Researcher: What is the target, and where does the binder sit?

Modeller: It is a SPOR domain-containing protein from Photobacterium. The binder, a nanobody, covers a stretch of beta strands and the adjoining loops and helices, where aromatic rings lie among positively charged side chains. All structures and binding outcomes here are computed predictions, not measurements.

Researcher: The target sequence is: MVESREPQKASYEFAAAPETGFTVQVLGLSQNNGFAPYVAKLPGQQPVWINQKTYREKPWYTLLYGHFKTVEEAQAAIQQLPGDIQSFGPFVRSLAKIHQSPEPKLTKVN

The starting nanobody is: QVQLVESGGGLVQAGGSLRLSCAASGRTSDDYVVAWFRQAPGKEREFVAAVNSEGFTNYADSVKGRFTISRDNAKNTVFLQMNSLKPEDTAVYYCAARHDDPNSIEWEYYPYWGQGTQVTVSS

Modelled complex:
């Protein structure tokens, strides 16, 4: 009996993170240890990343929800988020711009 | 460093329109979020609308469909087009800016503010 065909898909997708399309930037935190309760509230059909960047010479972390082909799809996805998530003021962001940052460090969460 | 100057406020009848401008000093080549806030007498400052460095927007529920925020990066200017104005829109309107990390948990984290422009909507 051979049952070894299940790959660890999520860990491999970080290296192939999309460079085109749009995502939703949900919120930012100064530390990478507070996102779990917000991730739990996101709809489960979309990829979720944390992007580490530098803000005022310190690390800053932003939660990214989804991969959408168009701005319209990304905007519509914001409308489907829970109300308390919407109250953080989510924005659409282009993935091309995120990848053009000098040192993007995206980690897939789901 | 960024300095912000609002203009375009005034007195208008209910149902009317105004367009506010927020001019930034120097170039805003950095990725800034620019937002409008407003404060009526005796009330806390409240969020109205914001636009990020890529031109994507966010609006308070009370202004959706009536107000439009836009930016002209060549002129370092952000606009707030206010249509279908109501007496409850009467307030001092402030332009504010922060670097490109929207964080509604820390929504008061805007280090740069203008001096405000008065909008008065008469019934």
């Amino acid at each position: 009996m051979v049952e070894s065909r299940e790959p660890q898909k999520a860990s491999y997708e970080f290296a192939a993170a999309p460079e085109t399309g749009f995502t939703v930037q949900v919120l930012g935190l100064s530390q990478n240890n507070g996102f779990a309760p917000y991730v739990a509230k996101l709809p489960g059909q979309q990829p979720v990343w944390i992007n580490q960047k530098t803000y005022r010479e310190k690390p800053w972390y932003t939660l990214l929800y989804g991969h959408f082909k168009t701005v319209e799809e990304a905007q519509a996805a914001i409308q489907q988020l829970p109300g308390d998530i919407q109250s953080f003021g989510p924005f659409v962001r282009s993935l091309a711009k995120i990848h053009q940052s000098p040192e993007p460090k995206l980690t897939k969460v789901n | 460093q960024v300095q912000l100057v609002e203009s375009g406020g005034g007195l208008v009848q209910a149902g009317g329109s105004l367009r506010l401008s927020c001019a930034a000093s120097g170039r805003t080549s950095d990725d800034y979020v620019v937002a409008w806030f407003r404060q009526a007498p005796g009330k806390e400052r409240e969020f109205v609308a914001a636009v990020n460095s890529e031109g994507f927007t966010n609006y308070a529920d009370s202004v959706k469909g009536r107000f439009t925020i836009s930016r002209d990066n060549a002129k370092n200017t952000v606009f707030l087009q206010m249509n279908s104005l109501k007496p409850e829109d009467t307030a001092v309107y402030y332009c504010a800016a922060r670097h490109d990390d929207p964080n509604s948990i820390e929504w008061e984290y805007y280090p740069y503010w203008g001096q405000g422009t008065q909008v008065t909507v008469s019934s």

Each design is compared with its parent, the best one so far. Would Glu54→Gln be a step backward for this binder?

Modeller: Yes, predicted binding worsens greatly. Glu54, in the binder's CDR2 loop, forms a salt bridge with target Arg93, hydrogen-bonds to Ser94 and rests against Lys97. Glutamine has a similar shape but no charge, which suggests that this basic patch favors an acid. The variant cannot be placed reliably, so its contacts are unknown.

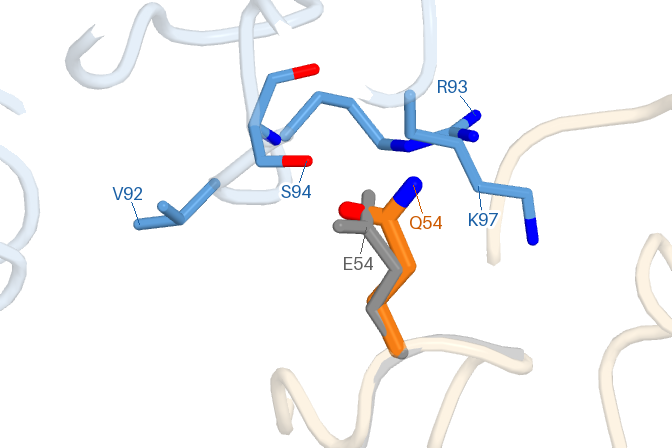
Glu54→Gln overlaid on the parent, with the old side chain gray, the new one orange, and target Arg93, Ser94 and Lys97 blue. Dashes in these pictures mark polar contacts in a single prediction; the text goes by what most predictions agree on, which may be fewer bonds.

Researcher: Is this binder improved by Asn52→Gly with Ser104→Phe?

Modeller: It appears not; modelled binding worsens. In CDR2, Asn52 lies against target Phe91 and hydrogen-bonds to the Val92 backbone. In CDR3, Ser104 pairs backbone to backbone with target Phe88. Glycine removes a contacting side chain and phenylalanine adds bulk at a close approach. Either could be responsible, and the new arrangement is uncertain.

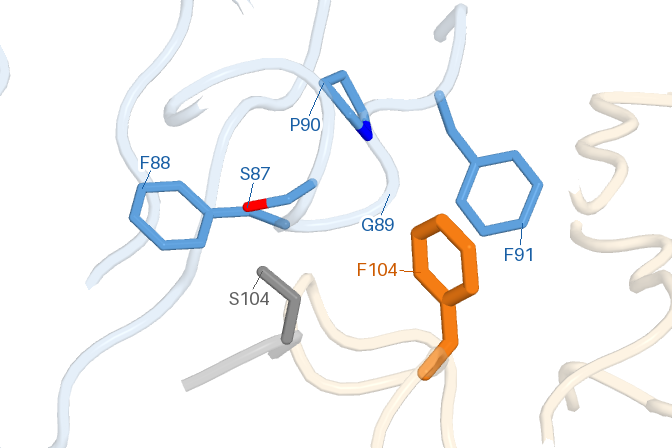
Ser104→Phe overlaid on the parent, near target Phe88, Gly89 and Phe91.

Researcher: Does Phe56→Leu with Thr57→Asn compromise recognition of the target?

Modeller: Yes, predicted recognition is severely compromised, and no dependable placement emerges. Binder Phe56 nestles among target Phe22, Val71, Val92 and Arg93, whereas its CDR2 neighbor Thr57 only grazes the surface. Leucine may fill that largely hydrophobic patch poorly, though the substitutions are not separated.

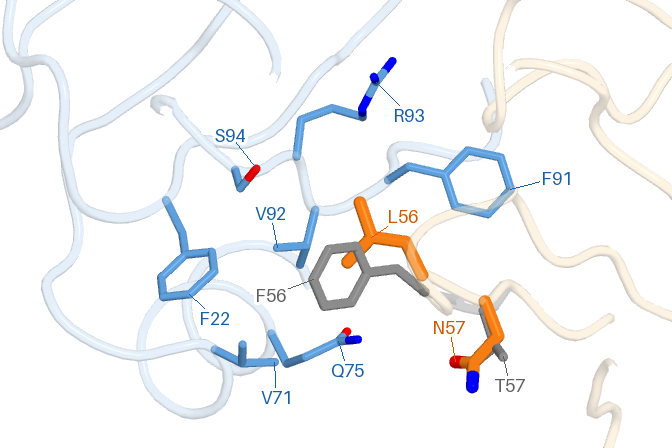
Phe56→Leu and Thr57→Asn overlaid on the parent, near target Phe22, Val71, Gln75 and Val92.

Researcher: Evaluate Glu54→Tyr: better binder, worse binder, or equivalent?

Modeller: A far worse binder in the prediction, with no trustworthy geometry. A large neutral ring replaces the carboxylate facing target Arg93, Ser94 and Lys97. As with glutamine, the missing charge is a plausible cause, perhaps compounded by crowding.

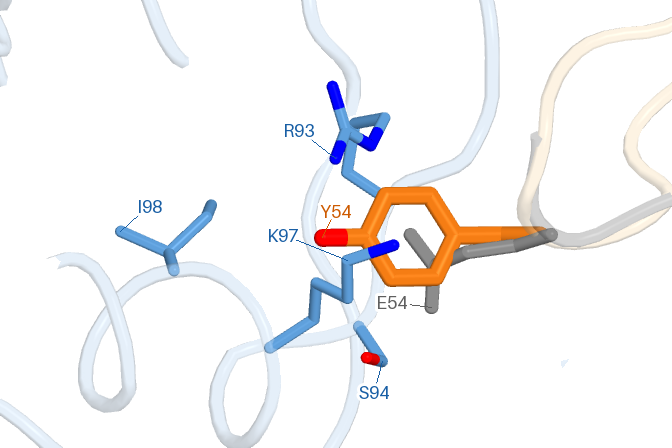
Glu54→Tyr overlaid on the parent, near target Arg93, Ser94 and Lys97.

Researcher: Would Asn58→Gln be a step backward?

Modeller: Yes, binding is expected to weaken. Asn58, in CDR2, hydrogen-bonds to the backbone of target Gly89 and Pro90 and lies against Phe91. Glutamine keeps the amide but carries it one carbon farther out. Its contacts are unresolved, but the extra reach probably spoils the fit to that backbone.

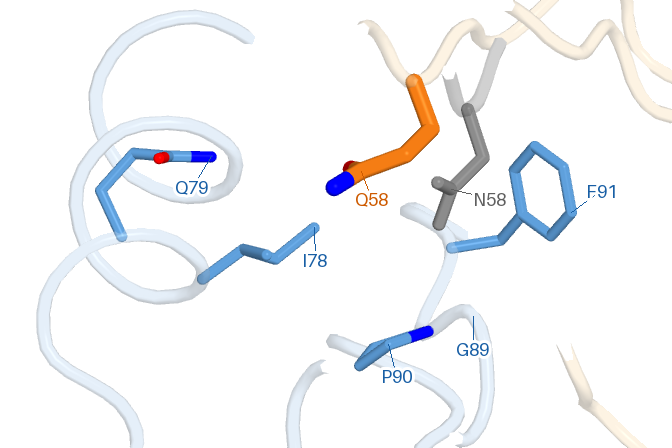
Asn58→Gln beside target Gly89, Pro90 and Phe91.

Researcher: Is the binder improved by Glu54→Asp with Ser104→Lys?

Modeller: It appears not; computed binding falls sharply, and the complex is poorly defined. Aspartate keeps the charge but may be too short to reach target Ser94 and Arg93 as glutamate does. Lysine puts a long, positive side chain where the binder's backbone meets target Phe88. Either or both could account for the loss.

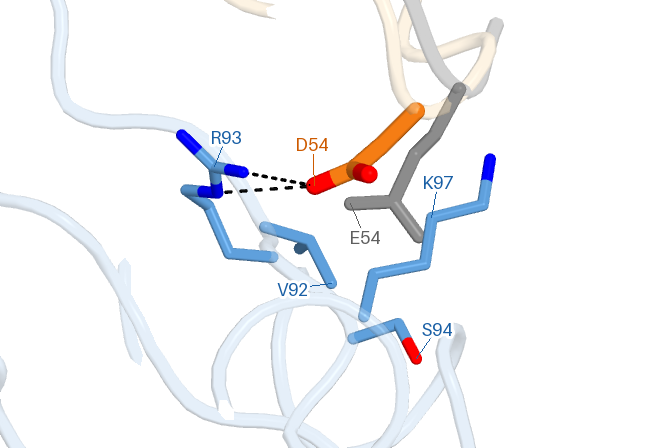
Glu54→Asp beside target Arg93, Ser94 and Lys97.

Researcher: Does Thr57→Asn with Asn58→Asp compromise recognition?

Modeller: Yes, badly, according to the prediction, which leaves the binder's position unsettled. Aspartate cannot donate the hydrogen bonds that Asn58 offers the backbone of target Gly89 and Pro90, and its charge could repel their carbonyl oxygens. However, Thr57→Asn is also in an earlier design that fares much worse, so it may contribute.

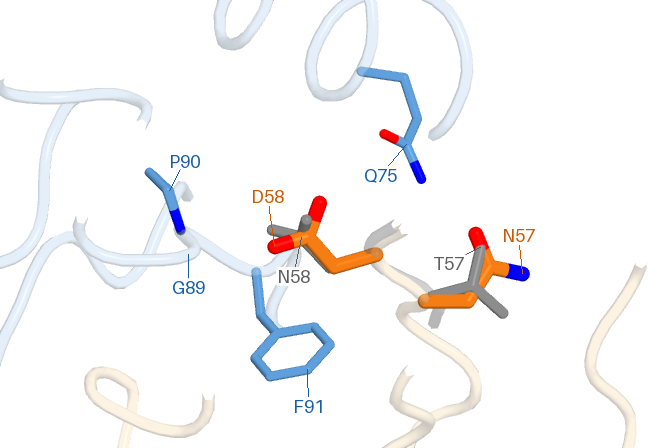
Asn58→Asp and Thr57→Asn overlaid on the parent, near target Gln75, Gly89 and Pro90.

Researcher: How does Pro111→Trp rate: better, worse, or equivalent?

Modeller: Worse, in predicted binding. Pro111, in CDR3, sits against target Arg56. Tryptophan could in principle stack with arginine, but no reliable structure shows it doing so. Its bulk, or the loss of proline's restraint on the loop, may be the problem.

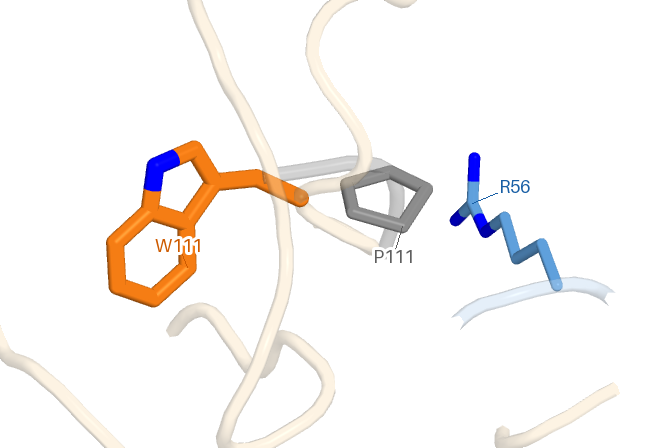
Pro111→Trp overlaid on the parent, near target Arg56.

Researcher: Would Asp100→Ala with Ser104→Tyr set the binder back?

Modeller: Yes, modelled binding worsens, and the new contacts cannot be assigned. Alanine cannot keep the salt bridge from CDR3's Asp100 to target Arg93, while tyrosine adds a ring near target Phe88. Larger residues at binder position 104 keep appearing in poorer designs, but always alongside another substitution.

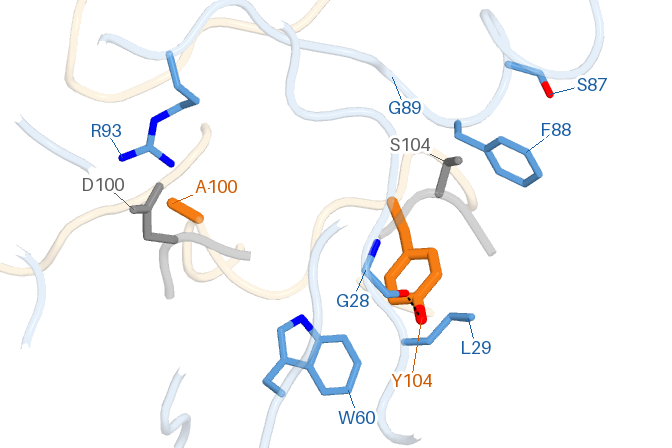
Ser104→Tyr and Asp100→Ala with target Trp60, Phe88 and Arg93.

Researcher: Is the binder improved by Arg98→Tyr with Pro102→Val?

Modeller: It appears so; predicted binding strengthens, and this design becomes the parent. Both positions are in CDR3. Pro102 only brushes target Gly28, whereas valine settles against the ring of target Tyr55. Arg98 skims that same ring, and its replacement makes no lasting contact. The added hydrophobic contact may help, as may removing a positive charge near a basic target, but neither is isolated. Elsewhere, binder Phe47 meets target Gly89 and the binder's Thr57 backbone bonds to target Gln75, while Glu54 loses its salt bridge to target Arg93.

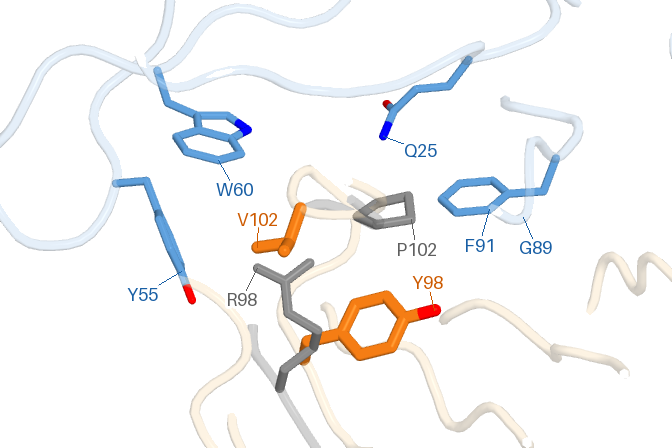
Pro102→Val and Arg98→Tyr with target Gln25, Tyr55 and Trp60.

Researcher: Does Asn52→Met with Ile105→Met compromise this parent's recognition of the target?

Modeller: Yes, computed recognition suffers greatly, with no credible placement. Methionine cannot reproduce the side-chain hydrogen bonding of Asn52, which engages the backbone of target Val92. In CDR3, branched Ile105 lies against target Leu29 and Phe88, where a flexible methionine may fit differently. Their shares of the loss are unknown.

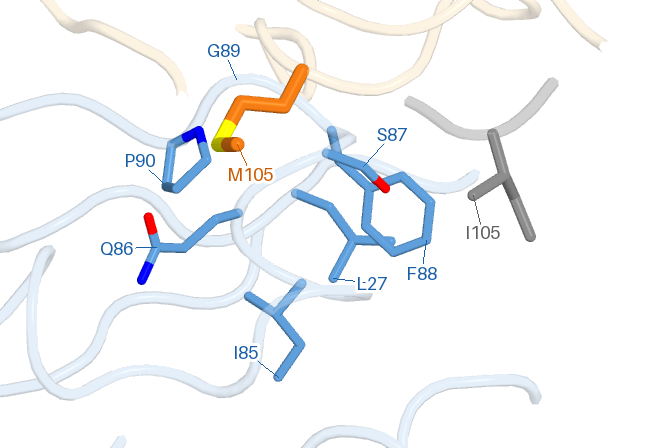
Ile105→Met overlaid on the parent, near target Leu27, Ser87 and Phe88.

Researcher: Evaluate Asn103→Gly with Tyr109→Gly: better, worse, or equivalent?

Modeller: A worse binder, as modelled. In CDR3, Asn103 hydrogen-bonds to target Gln25 and the backbone of Val26 and Gly28, while binder Tyr109 rests against target Ser30, Tyr55 and Trp60. Gly103 keeps only glancing contacts, and Gly109 none that persist. Binder Asp100 also loses its salt bridge to target Arg93. The glycines probably both strip contacts and loosen the loop.

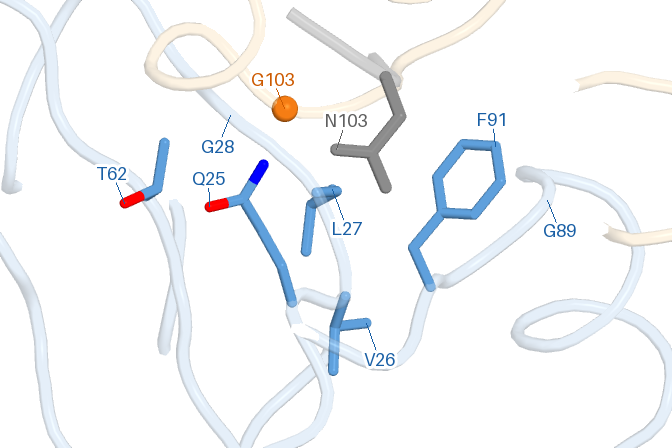
Asn103→Gly beside target Gln25, Val26 and Gly28.

Researcher: Would Tyr109→Trp with Pro111→Gln be a step backward?

Modeller: No, the prediction is more like standing still, and the parent stays. Tryptophan keeps the contact with target Trp60 but not those with Ser30 and Tyr55, and glutamine only skims target Tyr55 and Arg56. An aromatic ring at binder position 109 may be enough, and proline at 111 seems dispensable in this combination.

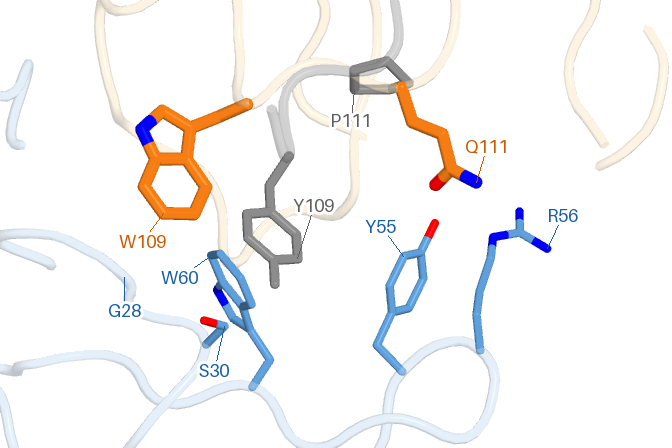
Tyr109→Trp and Pro111→Gln with target Tyr55, Arg56 and Trp60.

Researcher: Is the binder improved by Asp100→Glu?

Modeller: It appears not; expected binding worsens. Glutamate keeps the backbone hydrogen bond to target Gln25 and the salt bridge to Arg93, and adds a bridge to Lys97. Farther along CDR3, however, Ile105, Glu106 and Tyr109 lose interactions with target Leu29, Ser30 and Tyr55, respectively. The longer acid seems to gain its extra pairing at the expense of the loop's overall fit.

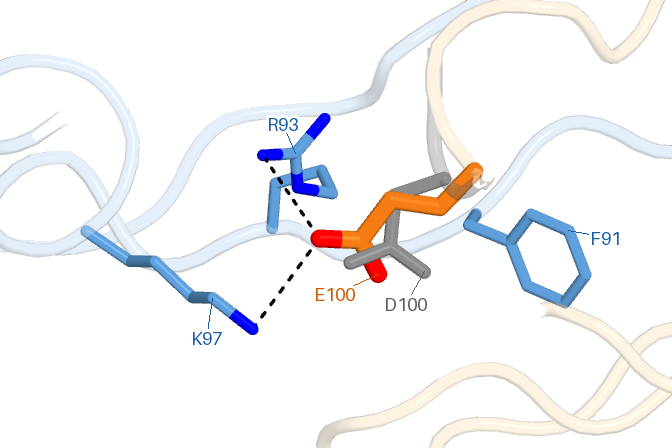
Asp100→Glu beside target Phe91, Arg93 and Lys97.

Researcher: Does Asp100→Gln with Tyr109→Leu compromise recognition?

Modeller: Yes, recognition is predicted to decline. Glutamine still touches target Arg93 but cannot form a salt bridge, and leucine has no stable contact where tyrosine meets target Tyr55 and Trp60. Either loss could matter, and binder Glu54 regaining its bridge to target Arg93 does not make up the difference.

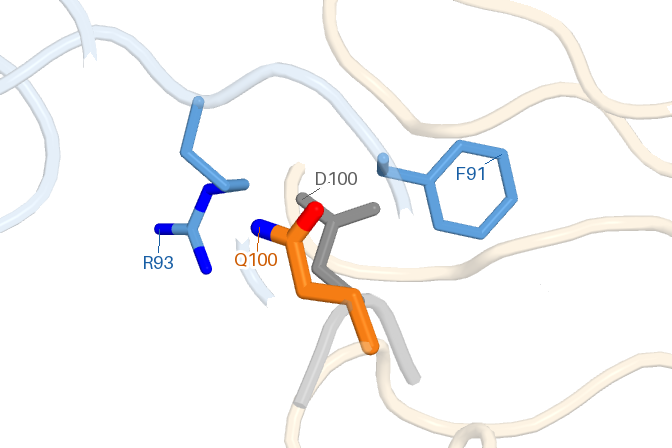
Asp100→Gln beside target Phe91 and Arg93.

Researcher: Does Tyr110→Leu give a better, worse, or equivalent binder?

Modeller: A worse one, by the prediction. Neither residue at this CDR3 position holds a contact with the target, so direct contacts do not explain it. Binder Asp100 loses its bridge to target Arg93, and binder Asn103 leaves target Phe91, hinting that the tyrosine supports the loop's shape.

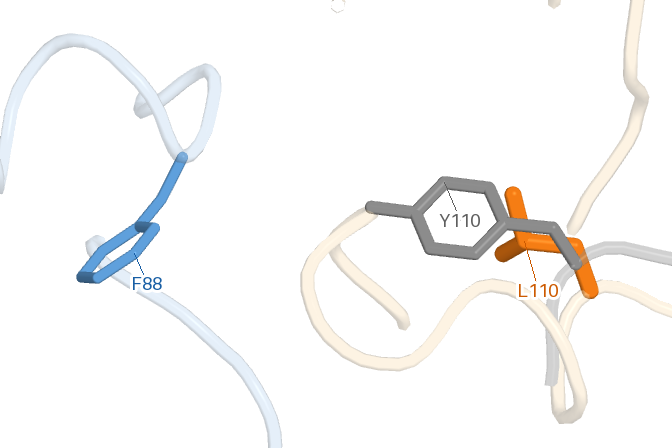
Tyr110→Leu with target Phe88.

Researcher: Would Asn103→Met with Tyr109→Gly be a step backward?

Modeller: Yes, computed binding worsens. Methionine lies against target Gln25, Val26 and Gly89 through Phe91, but asparagine's hydrogen bonds are gone. Glycine gives up the contacts with target Tyr55 and Trp60, and the binder shifts. The added nonpolar contact apparently cannot offset the combined losses.

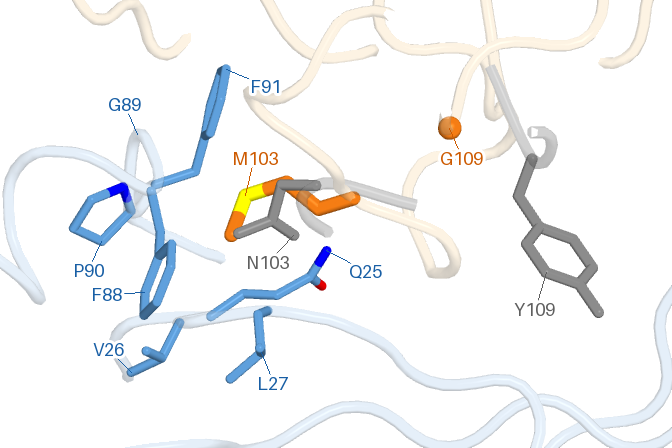
Asn103→Met and Tyr109→Gly with target Gln25, Val26 and Phe91.

Researcher: Is the binder improved by Thr57→Leu with Asn103→Gly?

Modeller: It appears not; predicted binding weakens. Leu57 lacks the parent's backbone hydrogen bond to target Gln75, and Gly103 merely grazes target Gly28. Every design replacing binder Asn103 fares worse, which suggests its hydrogen bonds matter, although none changes it alone.

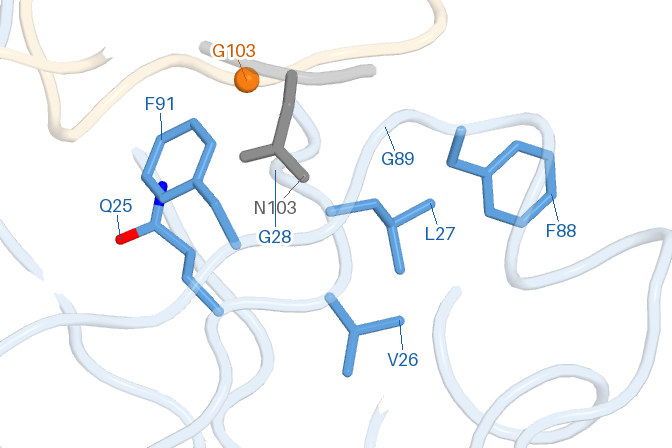
Asn103→Gly with target Gln25, Gly28 and Phe91.

Researcher: Does Ile105→Arg compromise recognition of the target?

Modeller: No, predicted recognition improves greatly, and the substitution is kept. Isoleucine touches target Leu29 and Phe88, whereas arginine lies along target Ser87, Phe88 and Gly89 and hydrogen-bonds to the Ser87 backbone. That spot is the end of a helix, where exposed carbonyl oxygens plausibly suit a long, positive hydrogen-bond donor. The binder also shifts, restoring the bridge from Glu54 to target Arg93 and the bond from Asn58 to target Gly89, while losing bonds to target Gln75 and Pro90. Some of the gain may come from this reseating.

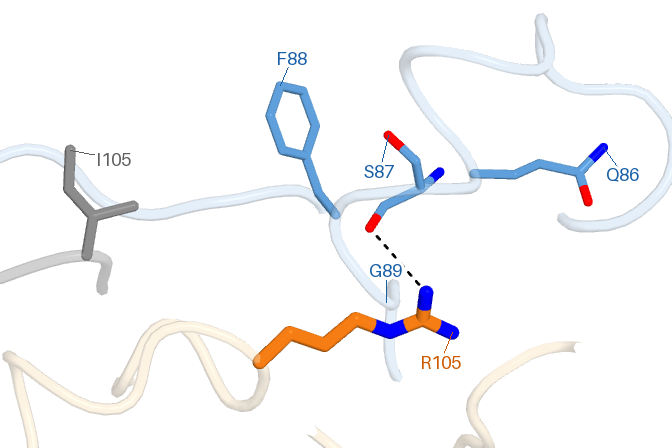
Ile105→Arg, with the old binder overlaid on the new complex, near target Ser87, Phe88 and Gly89.

Researcher: Which design is best overall?

Modeller: The one carrying Arg98→Tyr, Pro102→Val and Ile105→Arg, which is predicted to bind far better than the start. Its sequence is: QVQLVESGGGLVQAGGSLRLSCAASGRTSDDYVVAWFRQAPGKEREFVAAVNSEGFTNYADSVKGRFTISRDNAKNTVFLQMNSLKPEDTAVYYCAAYHDDVNSREWEYYPYWGQGTQVTVSS

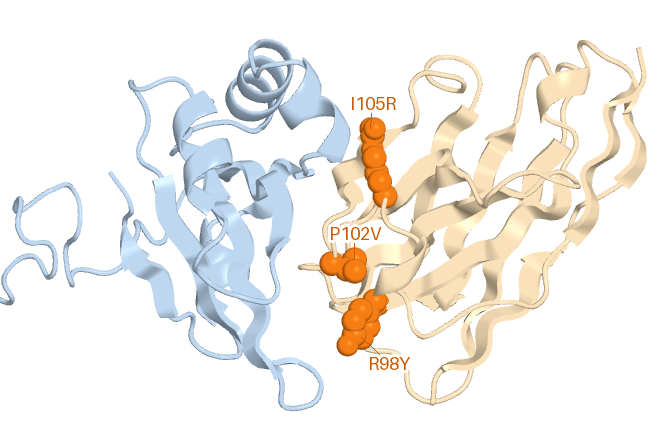
The whole final complex, with the target pale blue, the binder pale orange, and side chains that differ from the start as orange spheres.

Researcher: What does this target want from a binder?

Modeller: In CDR2, the predictions favor glutamate at 54, facing target Arg93, Ser94 and Lys97, and asparagine at 58, against the backbone around target Gly89. Paired substitutions more tentatively support Asn52 beside target Phe91 and Val92, and Phe56 against target Phe22 and Val71.

In CDR3, they favor arginine at 105, reaching the backbone of target Ser87, along with aspartate at 100 and tyrosine at 110. Tyr98 and Val102 are favored as a pair, although valine's contact with target Tyr55 is not evident in the final complex. Less certainly, they favor a hydrogen-bonding asparagine at 103 and an aromatic ring at 109 against target Trp60. Binder Asp101, never varied, ends up supplying this loop's salt bridge to target Arg93.

The predictions argue against neutralizing binder Glu54, lengthening Asn58 or Asp100, and putting tryptophan at 111. With less certainty, they also disfavor bulk at 104 and glycine in place of contacting side chains. At this site, even one extra carbon in an otherwise matching side chain can weaken predicted binding.